Designing a nanobody against a bacterial DUF1653 protein

The site on this bacterial DUF1653 domain-containing protein posed a problem of mixed chemistry. Its strands and loops placed aliphatic and aromatic side chains beside acids, a lysine and other polar groups. A binder had to cover nonpolar surface while leaving those polar groups either a partner or access to water.

The target sequence was: MTTPKPKNQELKTPGRYRHYKGSDYDVYEVATHSEDESSLVVYRPCYGEKALWVRPLSMFEEEVLVEGKSVPRFAYIGEIPNDEKMI

The starting binder, a nanobody of 119 residues, was: QWQLVESGGGLVQAGGSLRLSCTASGFTGNIVYSGWYRQTAGNEREWVAFINARGRTEYADSVKGRFTISRDNAKNTVYLQMNSLKPEDTAVYYCATIVLDGYEVTLYWGQGTPVTVSS

Predicted starting complex, target first:
Amino acid sequence: MTTPKPKNQELKTPGRYRHYKGSDYDVYEVATHSEDESSLVVYRPCYGEKALWVRPLSMFEEEVLVEGKSVPRFAYIGEIPNDEKMI
Amino acid sequence: QWQLVESGGGLVQAGGSLRLSCTASGFTGNIVYSGWYRQTAGNEREWVAFINARGRTEYADSVKGRFTISRDNAKNTVYLQMNSLKPEDTAVYYCATIVLDGYEVTLYWGQGTPVTVSS
Repeated sequence: MTTPKPKNQELKTPGRYRHYKGSDYDVYEVATHSEDESSLVVYRPCYGEKALWVRPLSMFEEEVLVEGKSVPRFAYIGEIPNDEKMI
Repeated sequence: QWQLVESGGGLVQAGGSLRLSCTASGFTGNIVYSGWYRQTAGNEREWVAFINARGRTEYADSVKGRFTISRDNAKNTVYLQMNSLKPEDTAVYYCATIVLDGYEVTLYWGQGTPVTVSS
């Protein structure tokens, strides 16, 4: 279903992303894990408590099959609005 | 004990300059995002500028061209150089920092440093 992508690739940050199930997330940065040099996406949901989370870059960028069609798990939908750029 | 300490605020005349500092101490992990915010009485905090770990910067339209954010990693310090100050820049300025330690991500805020710009 999904394949890993190369580390350290261009993800638009900061930016608003839509999960394929419809929920929106704000991505702030792609950071490097200091011990294994892996790339981690730093983001939060636009809903609920809006806690900060991390996810491996490859898992953030992966594609999923939805009704036989390959779509991104998280798709860039725009800049975070200026009035919502609060951390 | 984790701390962000802002300094450099004060009273300045319009057209003048100030340099704010935000120094992080007492933490492990890496700073992955730093930002400056400001707040006037009775209003919500307003984003001013950020710098990420790769050195990318962005600025609110109201300060673009006048303010510059920068970082000195050796000192764990983020700066906000504020030039051509206007009375509407009067606020308490706060720094905020996202720290990644292993897989743990945490947001820290400083205590605030007041800036008053007189006409």

All structures, and all verdicts on whether binding rose, fell or held, were computed rather than measured. Residues were numbered sequentially along each chain, not by an antibody scheme. Each variant was built from, and compared with, the best design up to that point, called the template.

The variant E58Y underperformed the starting template in silico. Glu58, in the binder's CDR2, had formed a salt bridge with the target's Lys85, and with tyrosine there the model could not place the nanobody reliably. Loss of the charge pair may have mattered in this particular template.

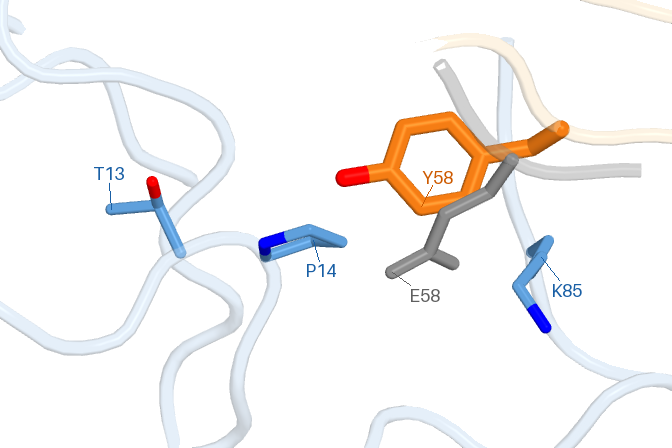
E58Y is shown with the old side chain in gray, the new one in orange, and target residues Thr13, Pro14 and Lys85 in blue. Dashes in these pictures mark polar contacts in a single prediction; the text counts only contacts that most of the models share.

N30E+Y33N, in CDR1, ranked level with the template and was not kept. The binder's Asn30 had only brushed target Thr32 and Ser34, and glutamate found no lasting partner. Tyr33 had rested against target Tyr28 and Ile87; asparagine retained the Ile87 contact and hydrogen-bonded to the Tyr28 backbone. Elsewhere the binder's Tyr37 gained a hydrogen bond while Ala53 and Arg54 lost theirs, so gains and losses may have offset each other.

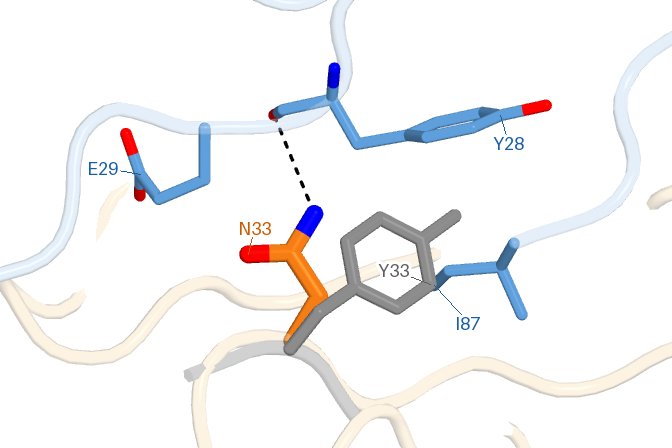
Y33N is shown with target Tyr28, Glu29 and Ile87.

Y103V made the nanobody less likely to bind, by the model. Tyr103 of CDR3 had lain across target His33, Leu40 and Val54, whereas the variant had no dependable binding geometry. A short, branched valine probably could not span the surface that the ring had covered.

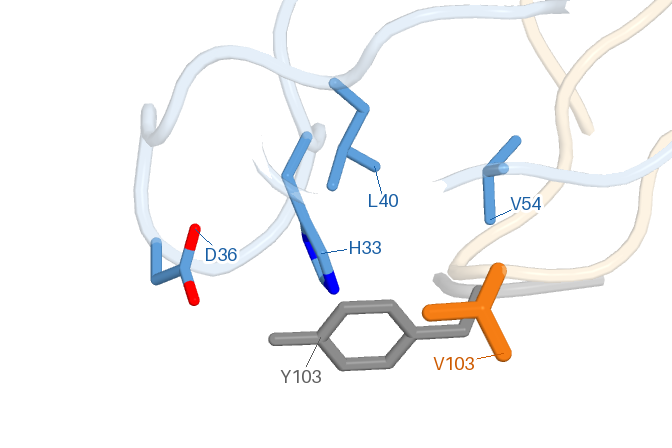
Y103V appears beside target His33, Asp36, Leu40 and Val54.

R56Q+A96M was expected neither to help nor to hurt, and the template stood. Arg56 of CDR2 had hydrogen-bonded to the backbone of target Thr13, which glutamine merely grazed. Neither alanine nor methionine at CDR3 position 96 made a persistent contact, though the binder's Leu107 now reached target Leu52. The Thr13 hydrogen bond seemed dispensable here.

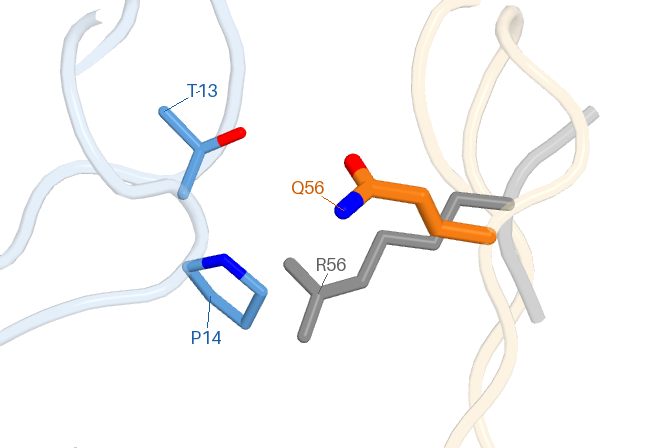
R56Q is drawn near target Thr13 and Pro14.

V105F ranked far worse than the template. Val105 of CDR3 had nestled against target Leu52, Trp53 and Val54, and phenylalanine left the model without a credible complex. Since both side chains are hydrophobic, the likely difficulty was fitting a large ring into a space suited to valine.

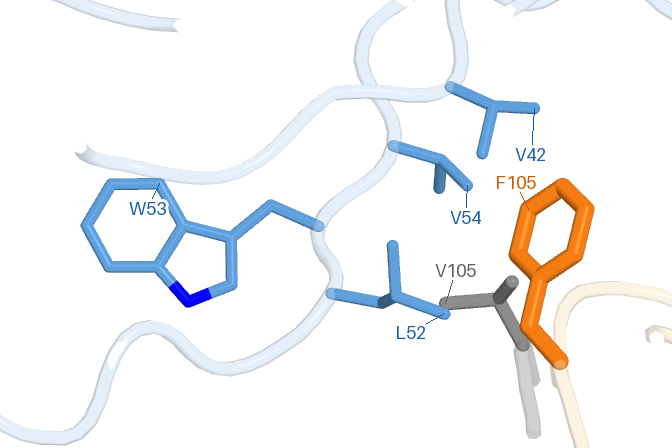
V105F is shown among target Val42, Leu52, Trp53 and Val54.

V32G+V105F underperformed badly in silico. The pair removed the CDR1 side chain that had met target Ala31 and again replaced the binder's Val105, and no reliable arrangement emerged. V105F had been very damaging alone, so little could be learned about Gly32 except that it offered no rescue.

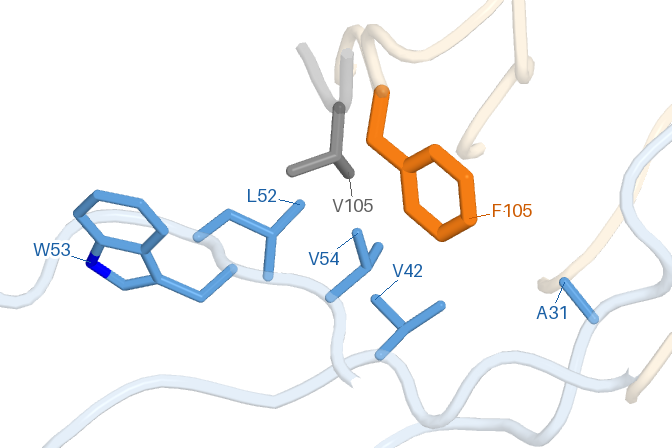
V105F, from the paired variant, is shown with target Ala31, Val42, Leu52, Trp53 and Val54.

With I98L+L107Q, both in CDR3, the ranking was essentially unchanged, and neither substitution was adopted. The binder's Ile98 had contacted target Leu52 and Ile87, while leucine leaned toward target Tyr28. Gln107 stayed against target Ile87, as Leu107 had, and the binder's Val105 added a contact with target Val42. This region apparently accepted a rearranged hydrocarbon at 98 alongside a polar chain with methylene groups at 107.

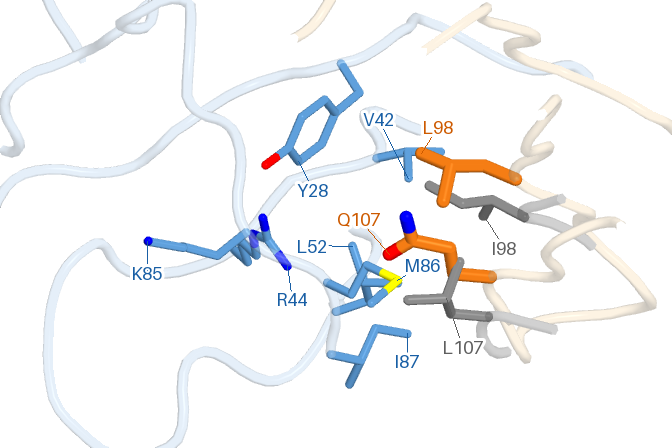
I98L+L107Q is drawn with target residues including Tyr28, Val42, Leu52 and Ile87.

V32Y+Y103N was expected to hurt greatly. The binder's Val32 had sat against target Ala31, and its Tyr103 against target His33, Leu40 and Val54; the variant could not be positioned with confidence. Losing the ring at 103 fitted the result of Y103V, but crowding at 32 could also have contributed.

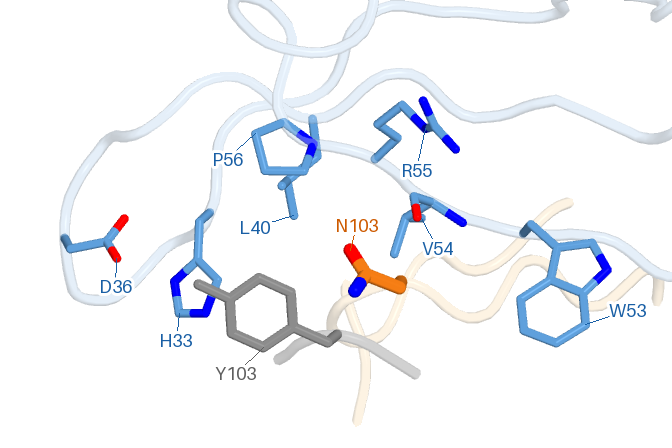
Y103N, with the variant laid onto the template's pose, is shown near target residues including His33, Leu40 and Val54.

F50V+G102Q was about as likely to bind as the template, by the model, and was set aside. Valine gave up the contact between Phe50 of CDR2 and target Pro14. In CDR3, where Gly102 had scarcely met the target, glutamine hydrogen-bonded to target His33 and Glu35. The binder also lost the hydrogen bond from Arg54 to target Thr13 and the contact of Leu100 with target Leu40. The new polar bonds may have compensated for these losses.

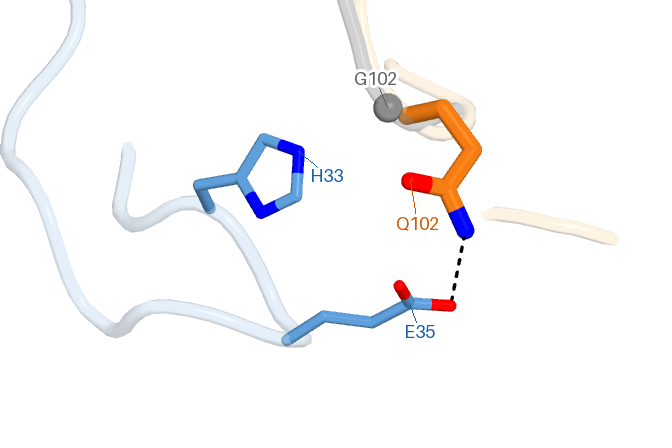
G102Q appears with target His33 and Glu35.

F50W outperformed the template in silico and replaced it. Where phenylalanine had met only target Pro14, tryptophan also reached Tyr28, Ile80 and Lys85. The binder's framework residue Tyr37 gained a hydrogen bond to the Lys85 backbone, although its Tyr103 lost contact with target Val54. The broader indole ring probably filled space that the phenyl ring had left open, bridging several segments of the target chain.

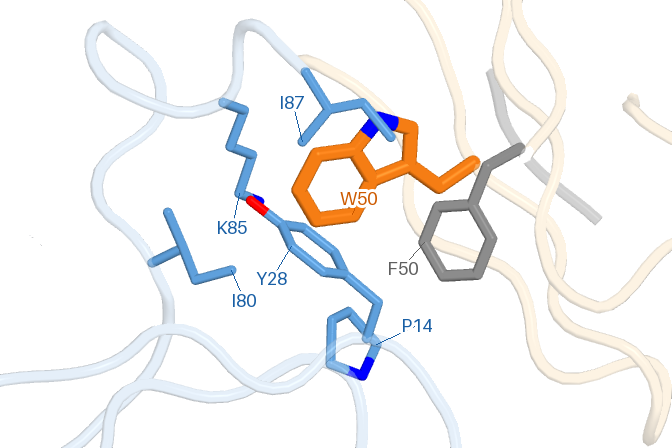
F50W is shown with target Pro14, Tyr28, Ile80, Lys85 and Ile87.

G102T ranked worse than the template, which now carried Trp50. The binder's Gly102 had skimmed target His33, Ser34 and Leu40, and threonine made similarly faint contact with His33, Glu35 and Leu40. These contacts did not explain the decline.

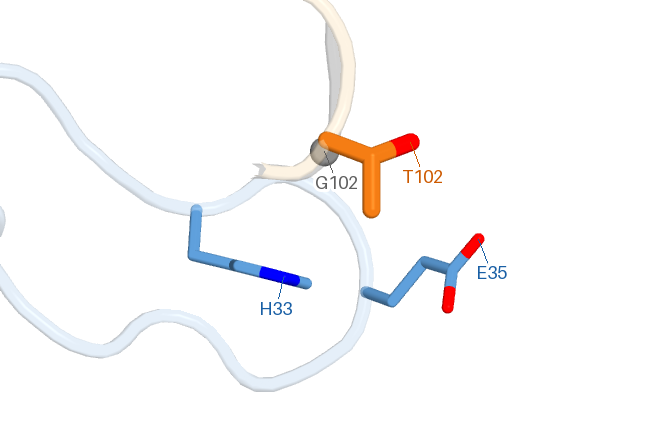
G102T is drawn beside target His33 and Glu35.

Y33L+R54G was more likely to bind, by the model, and both substitutions joined F50W in the template. The binder's Tyr33 had touched target Pro14, Tyr28 and Ile87, of which leucine kept only Tyr28. Glycine at 54 gave up a salt bridge to target Glu29. Elsewhere the binder's Val32 shifted from target Ala31 to Val42, its Arg56 gained a hydrogen bond to target Thr13, and its Tyr103 recovered target Val54. Smaller side chains may have let the nanobody settle differently, though this comparison could not divide the credit.

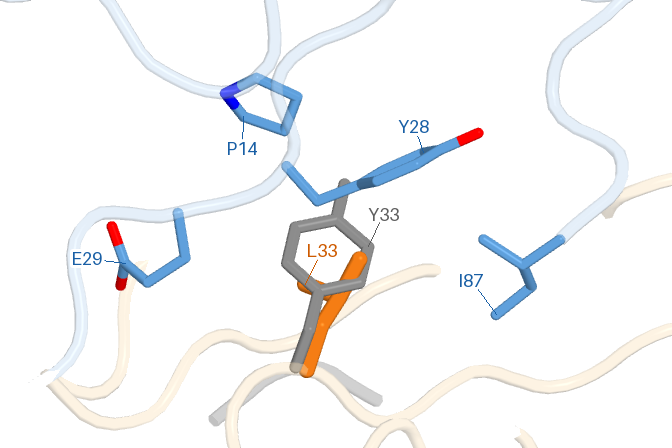
Y33L is shown with target Pro14, Tyr28, Glu29 and Ile87.

A53E+L100D ranked far worse. The binder's Ala53 had lain at the edge of contact with target Glu29, and its Leu100 had rested on target Leu40; the variant yielded no trustworthy complex. One new carboxylate would have approached another acid and the other a hydrophobic patch, so repulsion, the cost of shedding water, or both were plausible causes.

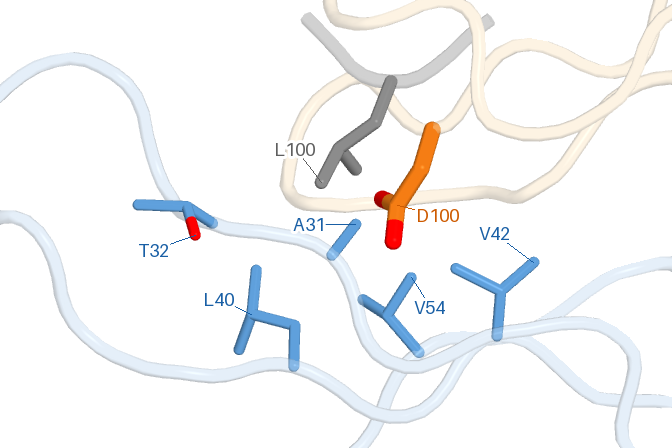
L100D, with the variant laid onto the template's pose, appears with target Ala31, Thr32, Leu40, Val42 and Val54.

G54R performed on a par with the template in silico, so Gly54 stayed. Restoring the binder's arginine restored the salt bridge to target Glu29, while its Arg56 lost a hydrogen bond to target Thr13. The bridge brought no evident net benefit, perhaps because water competes well for such charges. This reversal also pointed to Y33L as the main source of the earlier paired gain.

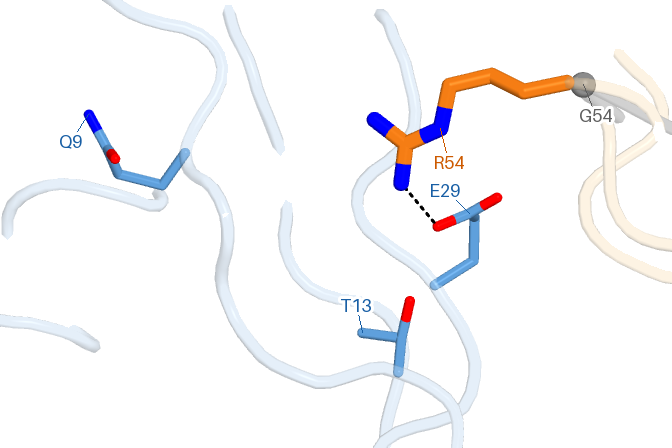
G54R is drawn with target Gln9, Thr13 and Glu29.

W50Y+R56S was much less likely to bind, by the model. The binder's Trp50 had contacted target Pro14, Tyr28, Ile80, Lys85 and Ile87, but tyrosine held only Pro14 and Ile87. Serine lost the hydrogen bonds from Arg56 to target Thr13. The binder's Glu58 also left target Pro14 and came near the like charge of target Glu79, and its Arg45 parted from target Met86. Given the benefit of F50W and the earlier tolerance of Gln56, the smaller ring was the likelier cause, though it was not tested alone.

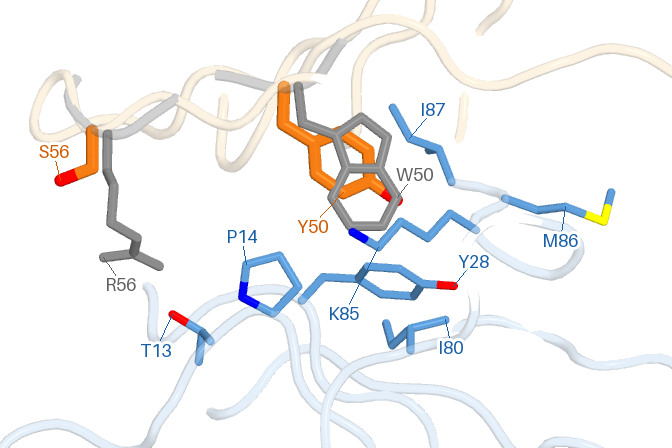
W50Y+R56S is shown with target residues including Thr13, Pro14, Tyr28, Ile80 and Lys85.

E58Y+L107P ranked better and became the template. The binder's Tyr58 kept the contact that glutamate had by then made with target Pro14, but lost the salt bridge to Lys85. Pro107 touched target Leu52 as well as Ile87, where leucine had met only Ile87. The gain came despite the binder's Arg56 losing its hydrogen bonds to target Thr13 and its Arg45 leaving target Met86. E58Y alone had underperformed in the starting design, so either proline outweighed that cost, perhaps by stiffening CDR3, or the altered surroundings now suited tyrosine.

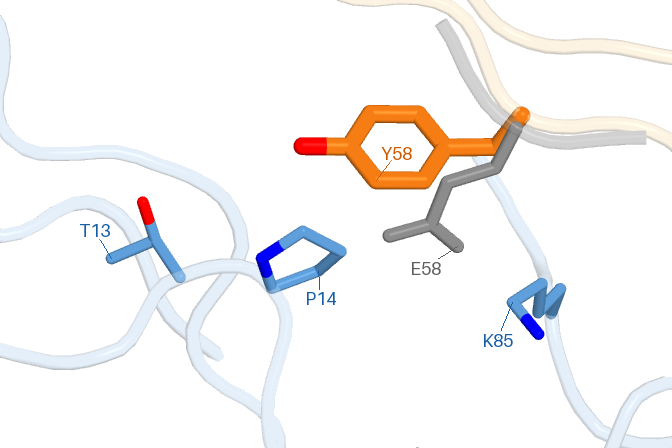
E58Y, from the paired variant, appears near target Thr13, Pro14 and Lys85.

I98T+L100A underperformed by a wide margin in silico. Threonine at binder position 98 kept target Ile87 but lost Leu52. Alanine at 100 lost target Leu40 and hardly reached Ala31, both of which leucine had covered. Among other shifts, the binder's Val105 exchanged target Trp53 for Val42. Shortening both CDR3 side chains probably left too little hydrocarbon against the target's nonpolar surface.

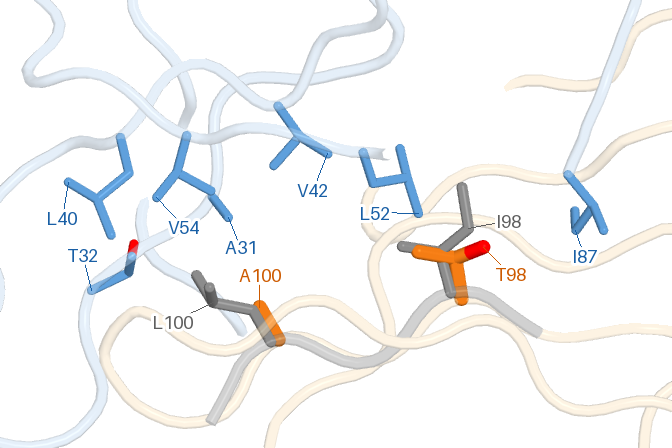
I98T+L100A is drawn with target residues including Ala31, Leu40, Leu52 and Ile87.

G102D+V105M was expected to hurt severely, and the template was retained. The binder's Gly102 had made only glancing contacts, whereas its Val105 had fitted against target Leu52, Trp53 and Val54; the variant's placement was uncertain. Methionine may have been too large, as phenylalanine had seemed to be, but G102T had shown that position 102 could also carry a cost.

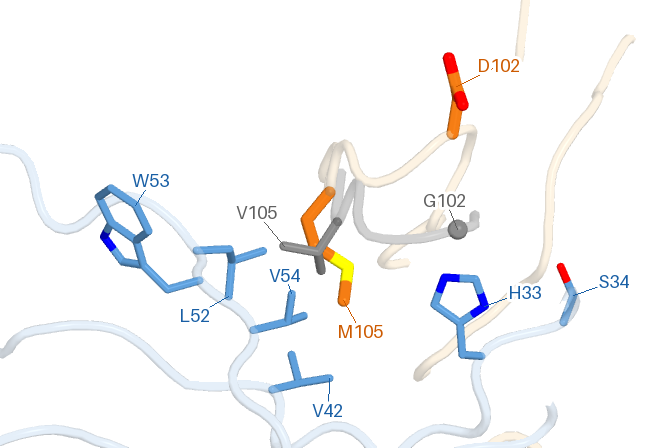
G102D+V105M is shown with target residues including His33, Ser34, Leu52, Trp53 and Val54.

The best design overall carried Y33L+F50W+R54G+E58Y+L107P. It ranked far better than the starting nanobody, and its interface was predicted with confidence.

Its sequence was: QWQLVESGGGLVQAGGSLRLSCTASGFTGNIVLSGWYRQTAGNEREWVAWINAGGRTYYADSVKGRFTISRDNAKNTVYLQMNSLKPEDTAVYYCATIVLDGYEVTPYWGQGTPVTVSS

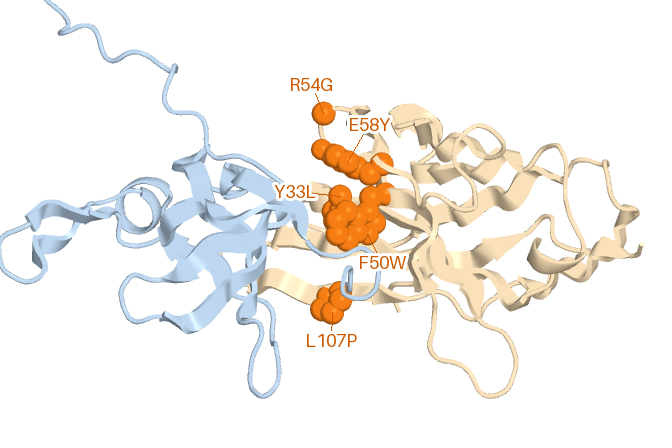
The whole final complex is shown with the target in pale blue, the binder in pale orange, and the side chains that differ from the start as orange spheres.

The predictions favored a binder that covered this target with well-sized hydrophobic side chains. In CDR3, that meant a compact valine at 105 against target Leu52, Trp53 and Val54, and an aromatic tyrosine at 103 over target His33, Leu40 and Val54. Substantial aliphatic residues were preferred at 98, facing target Leu52 and Ile87, and at 100, facing target Ala31 and Leu40, although both were only changed in pairs. In the other loops, the model favored tryptophan at 50, spanning target Pro14, Tyr28 and Lys85, and leucine at 33 against Tyr28. Tyr58 and Pro107 were supported only as a combination. The binder's framework residues Tyr37, Trp47 and Trp109 lay along the target's C-terminal segment, and its Asn52 hydrogen-bonded to target Glu29, but none of these was varied.

The salt bridges from binder positions 54 and 58 were not required in the best predicted complex, and glycine remained a sound choice at 102. The predictions argued against larger side chains at 105, small ones at 103, threonine at 102, shortening 98 and 100 together, retreating from tryptophan at 50, and placing acids at 53 and 100, where they would face the target's own glutamate and its hydrophobic patch.